# Editing a minibinder against an IS110-family transposase

The target was a transposase IS116/IS110/IS902 C-terminal domain-containing protein from Alphaproteobacteria, possibly just one domain of it. All structures and outcomes here are model predictions, and experiments might show something different.

Target sequence: MATRQKRRALLTARKLLQEKALAIENDLRGLLRNFGLKVGVVGTVKFEDRIRELVDGRCELAEIVTPLLEALCKLREQFTVLHRRLLRIVRDDEVCPRLMTISGVGPVVALAYTARIDIPQRFRISKTVGFILGLTPVLNQSGESHRVGRVSLCGDG

Starting design, 67 residues: SNEDFAIIRAMLVQESEEILRLRFEKLQFQMQDAIEDGDDSEEMREIKRLMSLSMEVIEALIAEMHQ

This is the structural model for those sequences.
């Protein structure tokens, strides 16, 4: 379905931006460490300022680092754009909020689950999964034959 | 049941393996910096906790894949 394809593309693009941003951050830490400069324990918000502080007064190093910082900042900007779009899709989905009641399942995992309907048959027949998550209609859409009757959703609220 | 959680955990591995690796690498840098500076702060304790949690998640998912 076009919807699942679009969700997979969004997840893939978002993951790629995050991977490249993290990779650049790690490369900057390693690069600066080779010059005896330690970034230390800083969060995302302070990372850019910390890098600029470390290379202040080191013009040749700053010229190398600045393009990497600019790429990192752009990657983070575009990641945020896709992440906000993901959150909106998850908020408006019927299944994702129910999945997120499971410990360790956030918006990204919930959307990934709905985008990958190909779940082994033996897992699809679990009554616990069907009752708790309300996923039986979704699992049946993945090519299950019509010989299995509808499993009623647990109606207690 | 364990089967239901195994499905969800398998999807967690597929979606987060590379990110977990990259986050673990970042934590290694921060830990090494803190150790060399003799830092025994709350930030150092949090880094140790996150590294342990990340290893536990990775090991648990690997063990589940062998079933």
């Amino acid at each position: 379905m076009a919807t699942r394809q679009k969700r997979r593309a969004l997840l893939t693009a978002r993951k790629l931006l995050q991977e490249k941003a993290l990779a650049i951050e790690n490369d900057l830490r390693g690069l600066l460490r080779n010059f005896g400069l330690k970034v230390g324990v800083v969060g995302t918000v302070k990372f850019e300022d910390r890098i600029r502080e470390l290379v202040d007064g080191r013009c040749e190093l700053a010229e190398i680092v600045t393009p990497l910082l600019e790429a990192l900042c752009k990657l983070r900007e575009q990641f945020t754009v896709l992440h906000r779009r993901l959150l909106r899709i998850v908020r408006d989905d019927e299944v994702c909020p129910r999945l997120m009641t499971i410990s360790g399942v956030g918006p990204v995992v919930a959307l990934a689950y709905t985008a990958r309907i190909d779940i082994p048959q033996r897992f699809r027949i679990s009554k616990t999964v069907g009752f708790i998550l309300g996923l039986t209609p979704v699992l049946n859409q993945s090519g299950e034959s019509h010989r299995v009757g509808r499993v009623s959703l647990c109606g207690d609220g | 049941s364990n089967e239901d959680f195994a499905i969800i955990r398998a999807m967690l591995v597929q979606e987060s393996e590379e990110i977990l690796r990259l986050r673990f690498e970042k934590l290694q840098f921060q830990m090494q910096d803190a150790i060399e500076d003799g830092d025994d702060s709350e930030e150092m304790r949090e880094i140790k906790r996150l590294m342990s949690l990340s290893m536990e998640v990775i090991e648990a998912l690997i063990a589940e894949m062998h079933q």

The binder began with three helices. Helix 1 lay against a largely hydrophobic target patch that included V109, A112 and Y113. Helix 2 ran along the target from Q18 to R33 and ended in acidic residues, D33, E36 and D37, which faced the target's R33 and K38. Helix 3 reached target V41. Each variant was built on the best design so far, called the working design, and compared with it.

## 1. D33E

Binder D33 formed a salt bridge with target R33, rested against K38 and G40, and hydrogen-bonded to the G40 backbone. Lengthening it to glutamate came out behind in the prediction. The variant could not be placed reliably on the target. Since the charge was preserved, the site probably depends on aspartate's shorter reach.

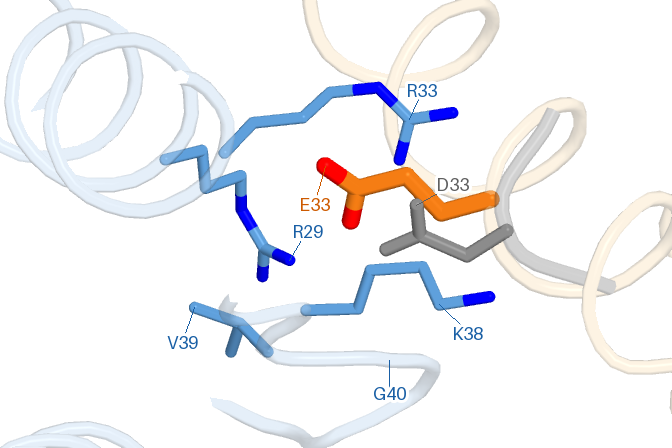
D33E near target R33, K38 and G40, with the old side chain gray, the new one orange and target residues blue. Only one of the repeated predictions is pictured each time, with dashes for its possible hydrogen bonds; only those that persist from model to model count as bonds in the text.

## 2. M11L/E43D

Binder M11 lay against target A112, Y113 and R116, and binder E43 against target V41. Shortening both left the prediction about level, and neither edit was kept. In a shifted pose, L11 retained A112 and Y113 and traded R116 for I117 and I119, while D43 had no lasting contact. Leucine plausibly offered a similar hydrophobic surface.

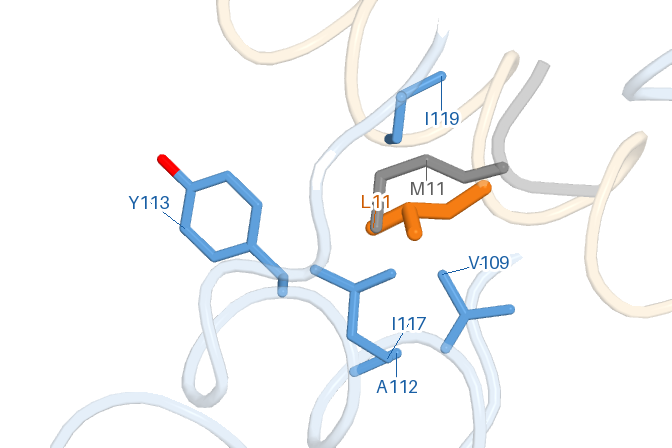
M11L among target A112, Y113, I117 and I119.

## 3. Q14A

Q14, in the binder's first loop, hydrogen-bonded to target R116 and made a backbone hydrogen bond with K15. Alanine scored about the same and was not adopted. Those bonds disappeared as the binder moved, but binder S16 found one with target E19, which may have compensated.

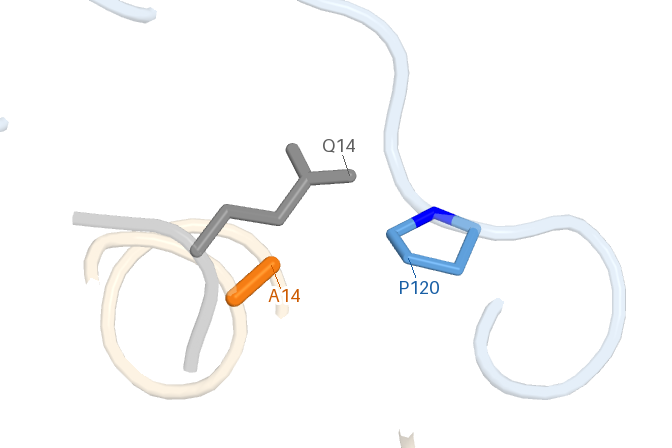
Q14A with target P120.

## 4. E15Y/F29G

Binder E15 only grazed target K15 and A112, whereas F29 lay across target N26, R29, G30 and R33. Replacing both brought a predicted loss, with no dependable pose. Glycine removes the ring and tends to destabilize helices, making it the likelier cause, though the tyrosine may have contributed.

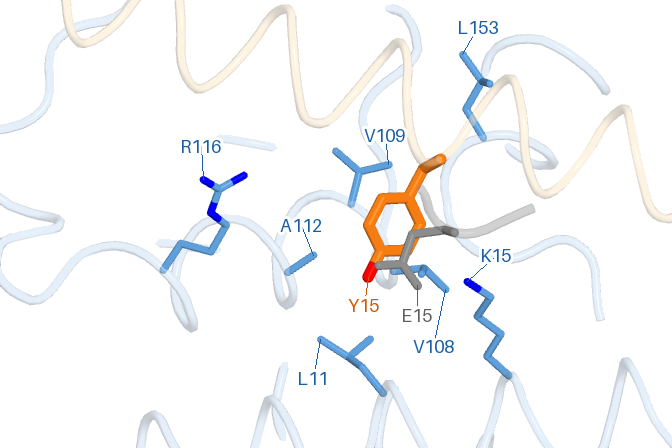
E15Y near target K15, V109, A112 and R116.

## 5. D33Y

Tyrosine replaced the binder aspartate that engaged target R33, K38 and G40. The variant scored below the working design, and its placement was uncertain. A neutral ring cannot form the salt bridge and is probably too bulky to sit as aspartate did beside the G40 backbone.

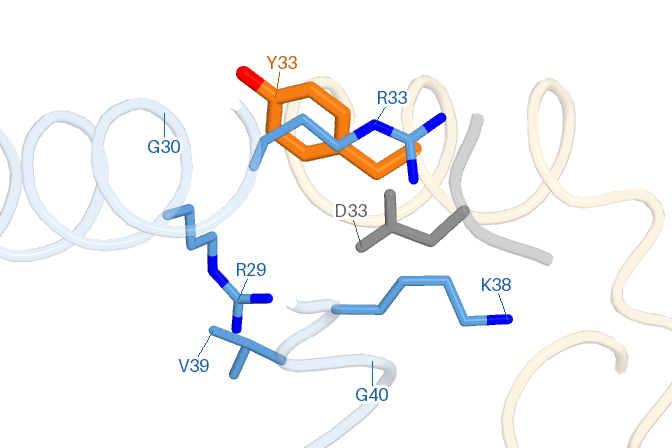
D33Y beside target R29, R33, K38 and G40.

## 6. I19V/D33K

Valine trimmed binder I19, which touched target Q18, E19 and L22, and lysine replaced D33 opposite target R33 and K38. The pair came out behind in the prediction and yielded no trustworthy pose. Repulsion between lysine and those basic neighbors is a plausible reason, but the valine's share could not be separated.

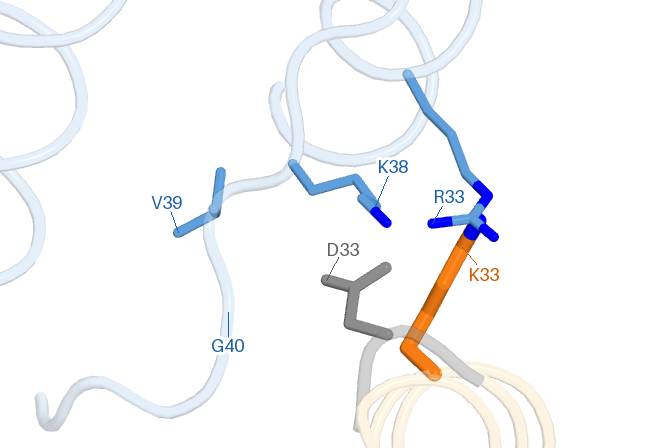
D33K facing target R33, K38, V39 and G40.

## 7. E43K

This edit reversed the charge of binder E43, whose partner was target V41. It brought no appreciable predicted change, so the working design stood. K43 made no consistent contact, and the binder moved, losing some packing elsewhere, including helix 1 contacts with target I102 and Y113. Together with the E43D variant, this suggested that position 43 contributed little.

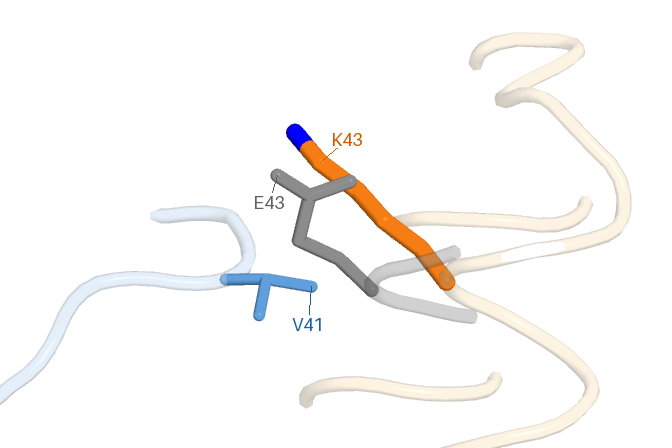
E43K next to target V41.

## 8. I19Q/E36P

Binder I19 sat against target Q18, E19 and L22, and E36 formed salt bridges with target R33 and K38. With glutamine and proline in their places, the result was a predicted loss. No reliable complex emerged. Glutamine is a polar substitute at a packing position, and proline both removes the charge and disrupts a helix, so either could have been responsible.

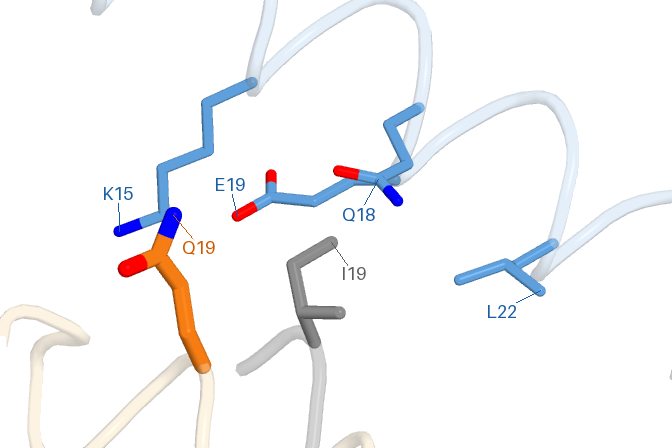
I19Q near target K15, Q18, E19 and L22.

## 9. Q30M

Binder Q30, on helix 2, leaned against target V41. Methionine came out ahead in the prediction, and this variant became the working design. The binder resettled, with M30 touching both V41 and R29 of the target. A flexible nonpolar side chain probably suits valine and the hydrocarbon stem of arginine better than an amide does.

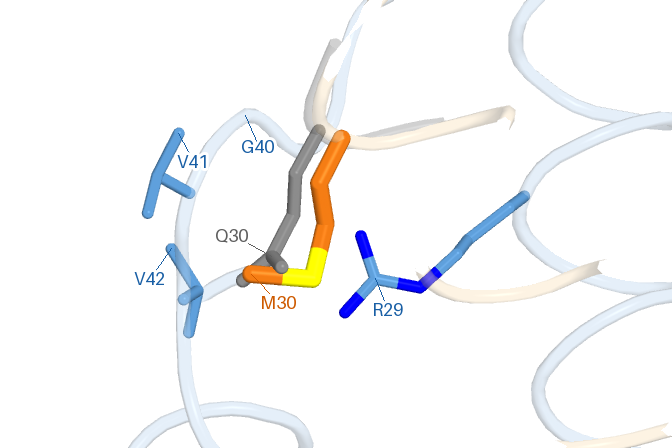
Q30M with target R29, G40, V41 and V42.

## 10. L27K/L61H

Neither binder L27, on helix 2, nor L61, on helix 3, was in regular contact with the target. Making both polar scored below the working design and left the pose unresolved. Lost target contacts do not explain this; the leucines may have supported the binder's own fold.

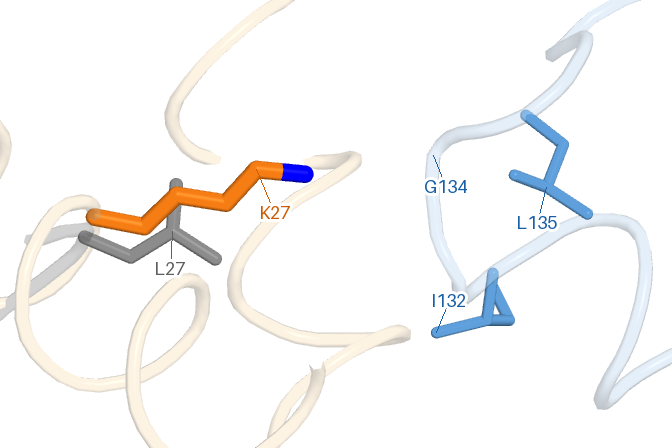
L27K near target I132, G134 and L135.

## 11. E36M

Methionine replaced binder E36, the salt-bridge partner of target R33 and K38. The predicted loss was large, and the variant had no convincing placement. Methionine is similar in length and favors helices, so the missing negative charge was the likely cause. That reading also fits the E36P variant.

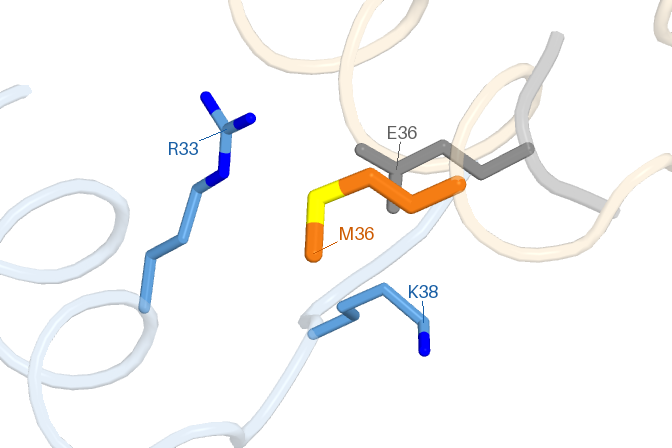
E36M opposite target R33 and K38.

## 12. E64I

Binder E64, near the end of helix 3, just brushed target R122. Isoleucine probably came out behind in the prediction and was not kept. It found no steady partner, and in the altered pose binder K26 lost contact with target R29. A weak attraction to R122 may have been given up, though the contacts explain little.

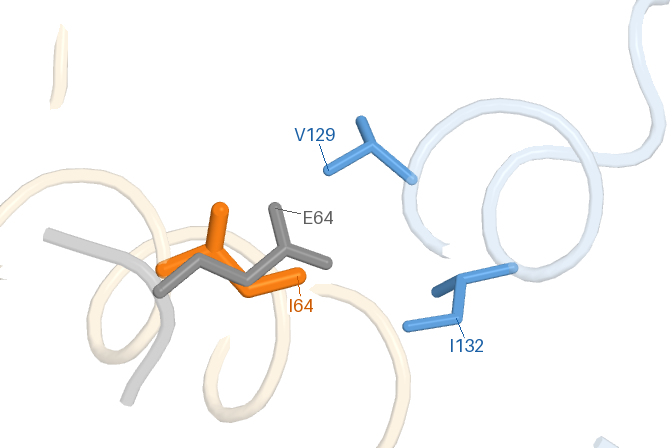
E64I with target V129 and I132.

## 13. I7L/R23Y

Binder I7 rested on target Y113, while binder R23 only skimmed target Q18 and L22. Changing them to leucine and tyrosine gave a large predicted gain, and both edits were carried forward.

The binder took up a new pose. Y23 hydrogen-bonded to target Q18 and nestled against L22, L133 and L135, while L7 now met target I125. Binder I8 and L27 picked up target V129 and L133, respectively, and binder K26 hydrogen-bonded to the backbone of target I132. Binder I47 left target V41. Tyrosine seems well suited here, with a ring for the leucines and a hydroxyl for the glutamine, but neither edit was tested alone.

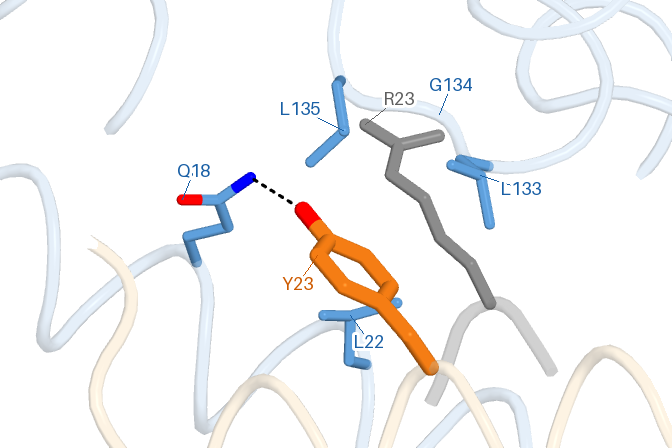
R23Y among target Q18, L22, L133 and L135.

## 14. K26Y

Binder K26 lay against target E25, formed a salt bridge with it and hydrogen-bonded to the backbone of target I132. Tyrosine scored far below the working design, with no credible pose. Lysine's slim chain and charged tip apparently linked these two parts of the target in a way a bulky, neutral ring could not.

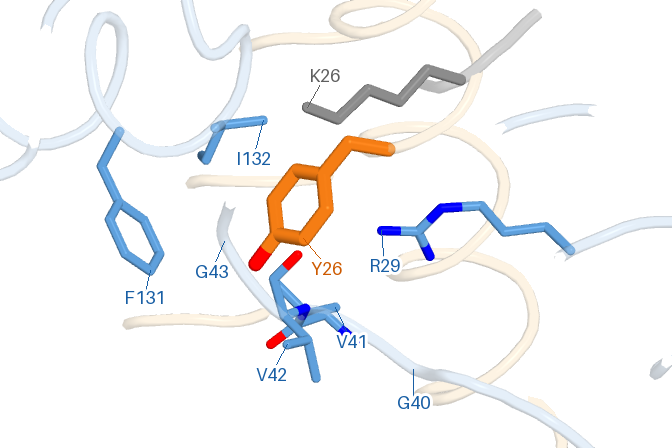
K26Y near target R29, V41, F131 and I132.

## 15. M11F/Q14N

By now binder M11 touched target V129, and Q14 had no persistent partner. Phenylalanine and asparagine together came out ahead in the prediction and entered the working design. F11 fitted against target P107, S126 and L135, and N14 reached target T101, while binder D37 lost its salt bridge to target K38. The ring may fill this mostly nonpolar site more fully, although the gain cannot be assigned to one edit.

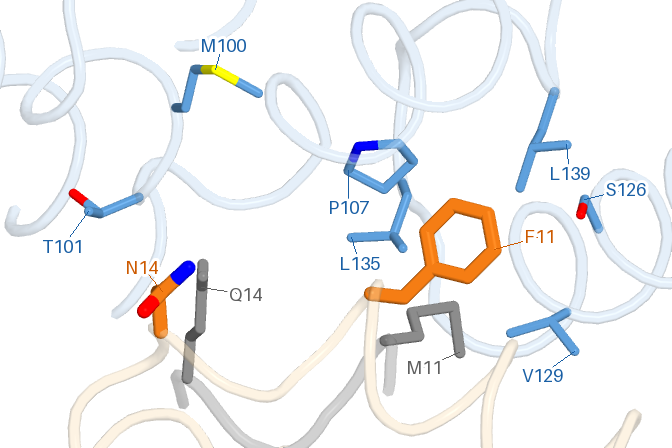
M11F and Q14N with target T101, P107, S126 and L135.

## 16. F29A/E36S

Binder F29 covered target N26, R29, G30 and R33, and E36 paired with target R33 and K38. Shrinking both produced a large predicted loss, and the complex could not be modelled with confidence. Given the E36M result, removing the charge might have been enough. Losing the ring probably added to the damage, but F29 was never changed alone.

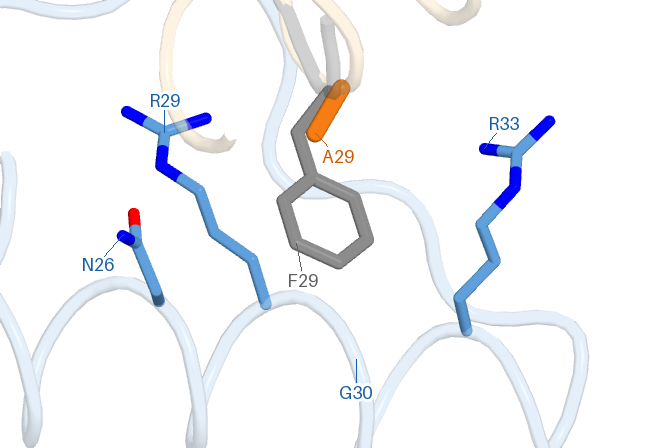
F29A over target N26, R29, G30 and R33.

## 17. D4A

Binder D4, near the start of helix 1, made only glancing contact with target I125. Alanine came out far behind in the prediction. A4 had no stable contact, and the binder shifted: its L12, Y23 and L27 all lost target L133, although D37 regained target K38. D4's own contact does not account for this. Aspartate can stabilize the N-terminal end of a helix, so it may have helped hold helix 1 in place.

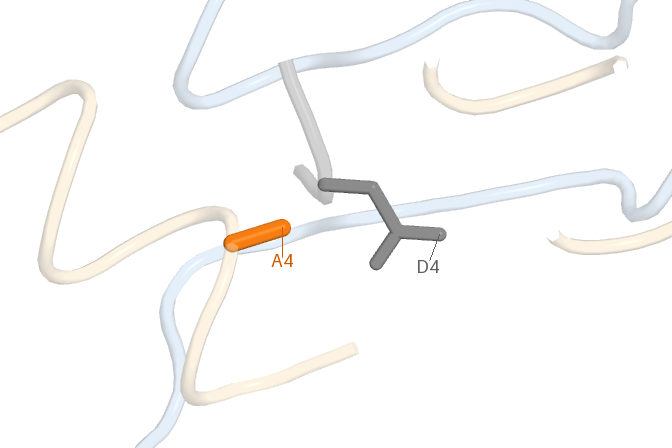
D4A, with no target residue close enough to be drawn.

## What the target wants

The best design was variant 15, carrying I7L/M11F/Q14N/R23Y/Q30M. It scored far above the start, and its interface was predicted with confidence.

Final sequence: SNEDFALIRAFLVNESEEILRLYFEKLQFMMQDAIEDGDDSEEMREIKRLMSLSMEVIEALIAEMHQ

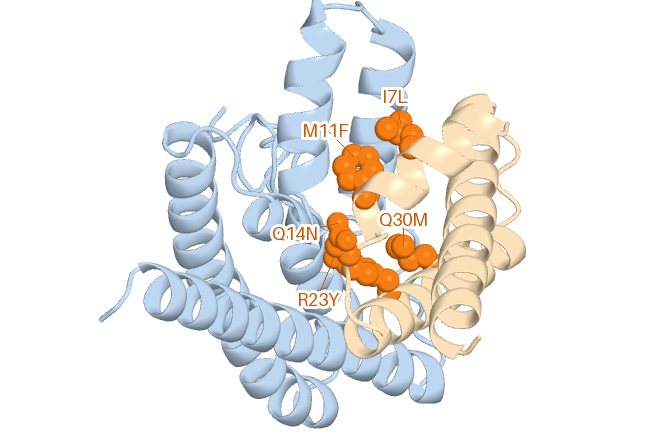
The final complex, with the target pale blue, the binder pale orange and side chains that differ from the start as orange spheres.

The predictions favor a binder that covers the target's hydrophobic surface from I125 to L135. Nonpolar side chains at binder positions 7, 8, 12, 27, 47 and 51 did this, along with the aromatic F11 and Y23. Methionine was preferred to glutamine at 30, where it finally touched target R29, V41 and I132. Binder I19, L22 and F29 supplied packing along the target helix, though none was tested alone.

The predictions also favor specific charges: lysine at binder position 26 for target E25 and the I132 backbone, and aspartate at 33 and glutamate at 36 for the basic patch of target R33 and K38. Binder position 43 tolerated either charge in the starting pose.

They argue against lengthening or recharging D33, removing the acid at 36, or putting a bulky neutral ring at 26. Glycine and proline in helix 2 appeared only in losing pairs. Binder residues with little target contact also deserve caution, since D4A and L27K/L61H both brought predicted losses.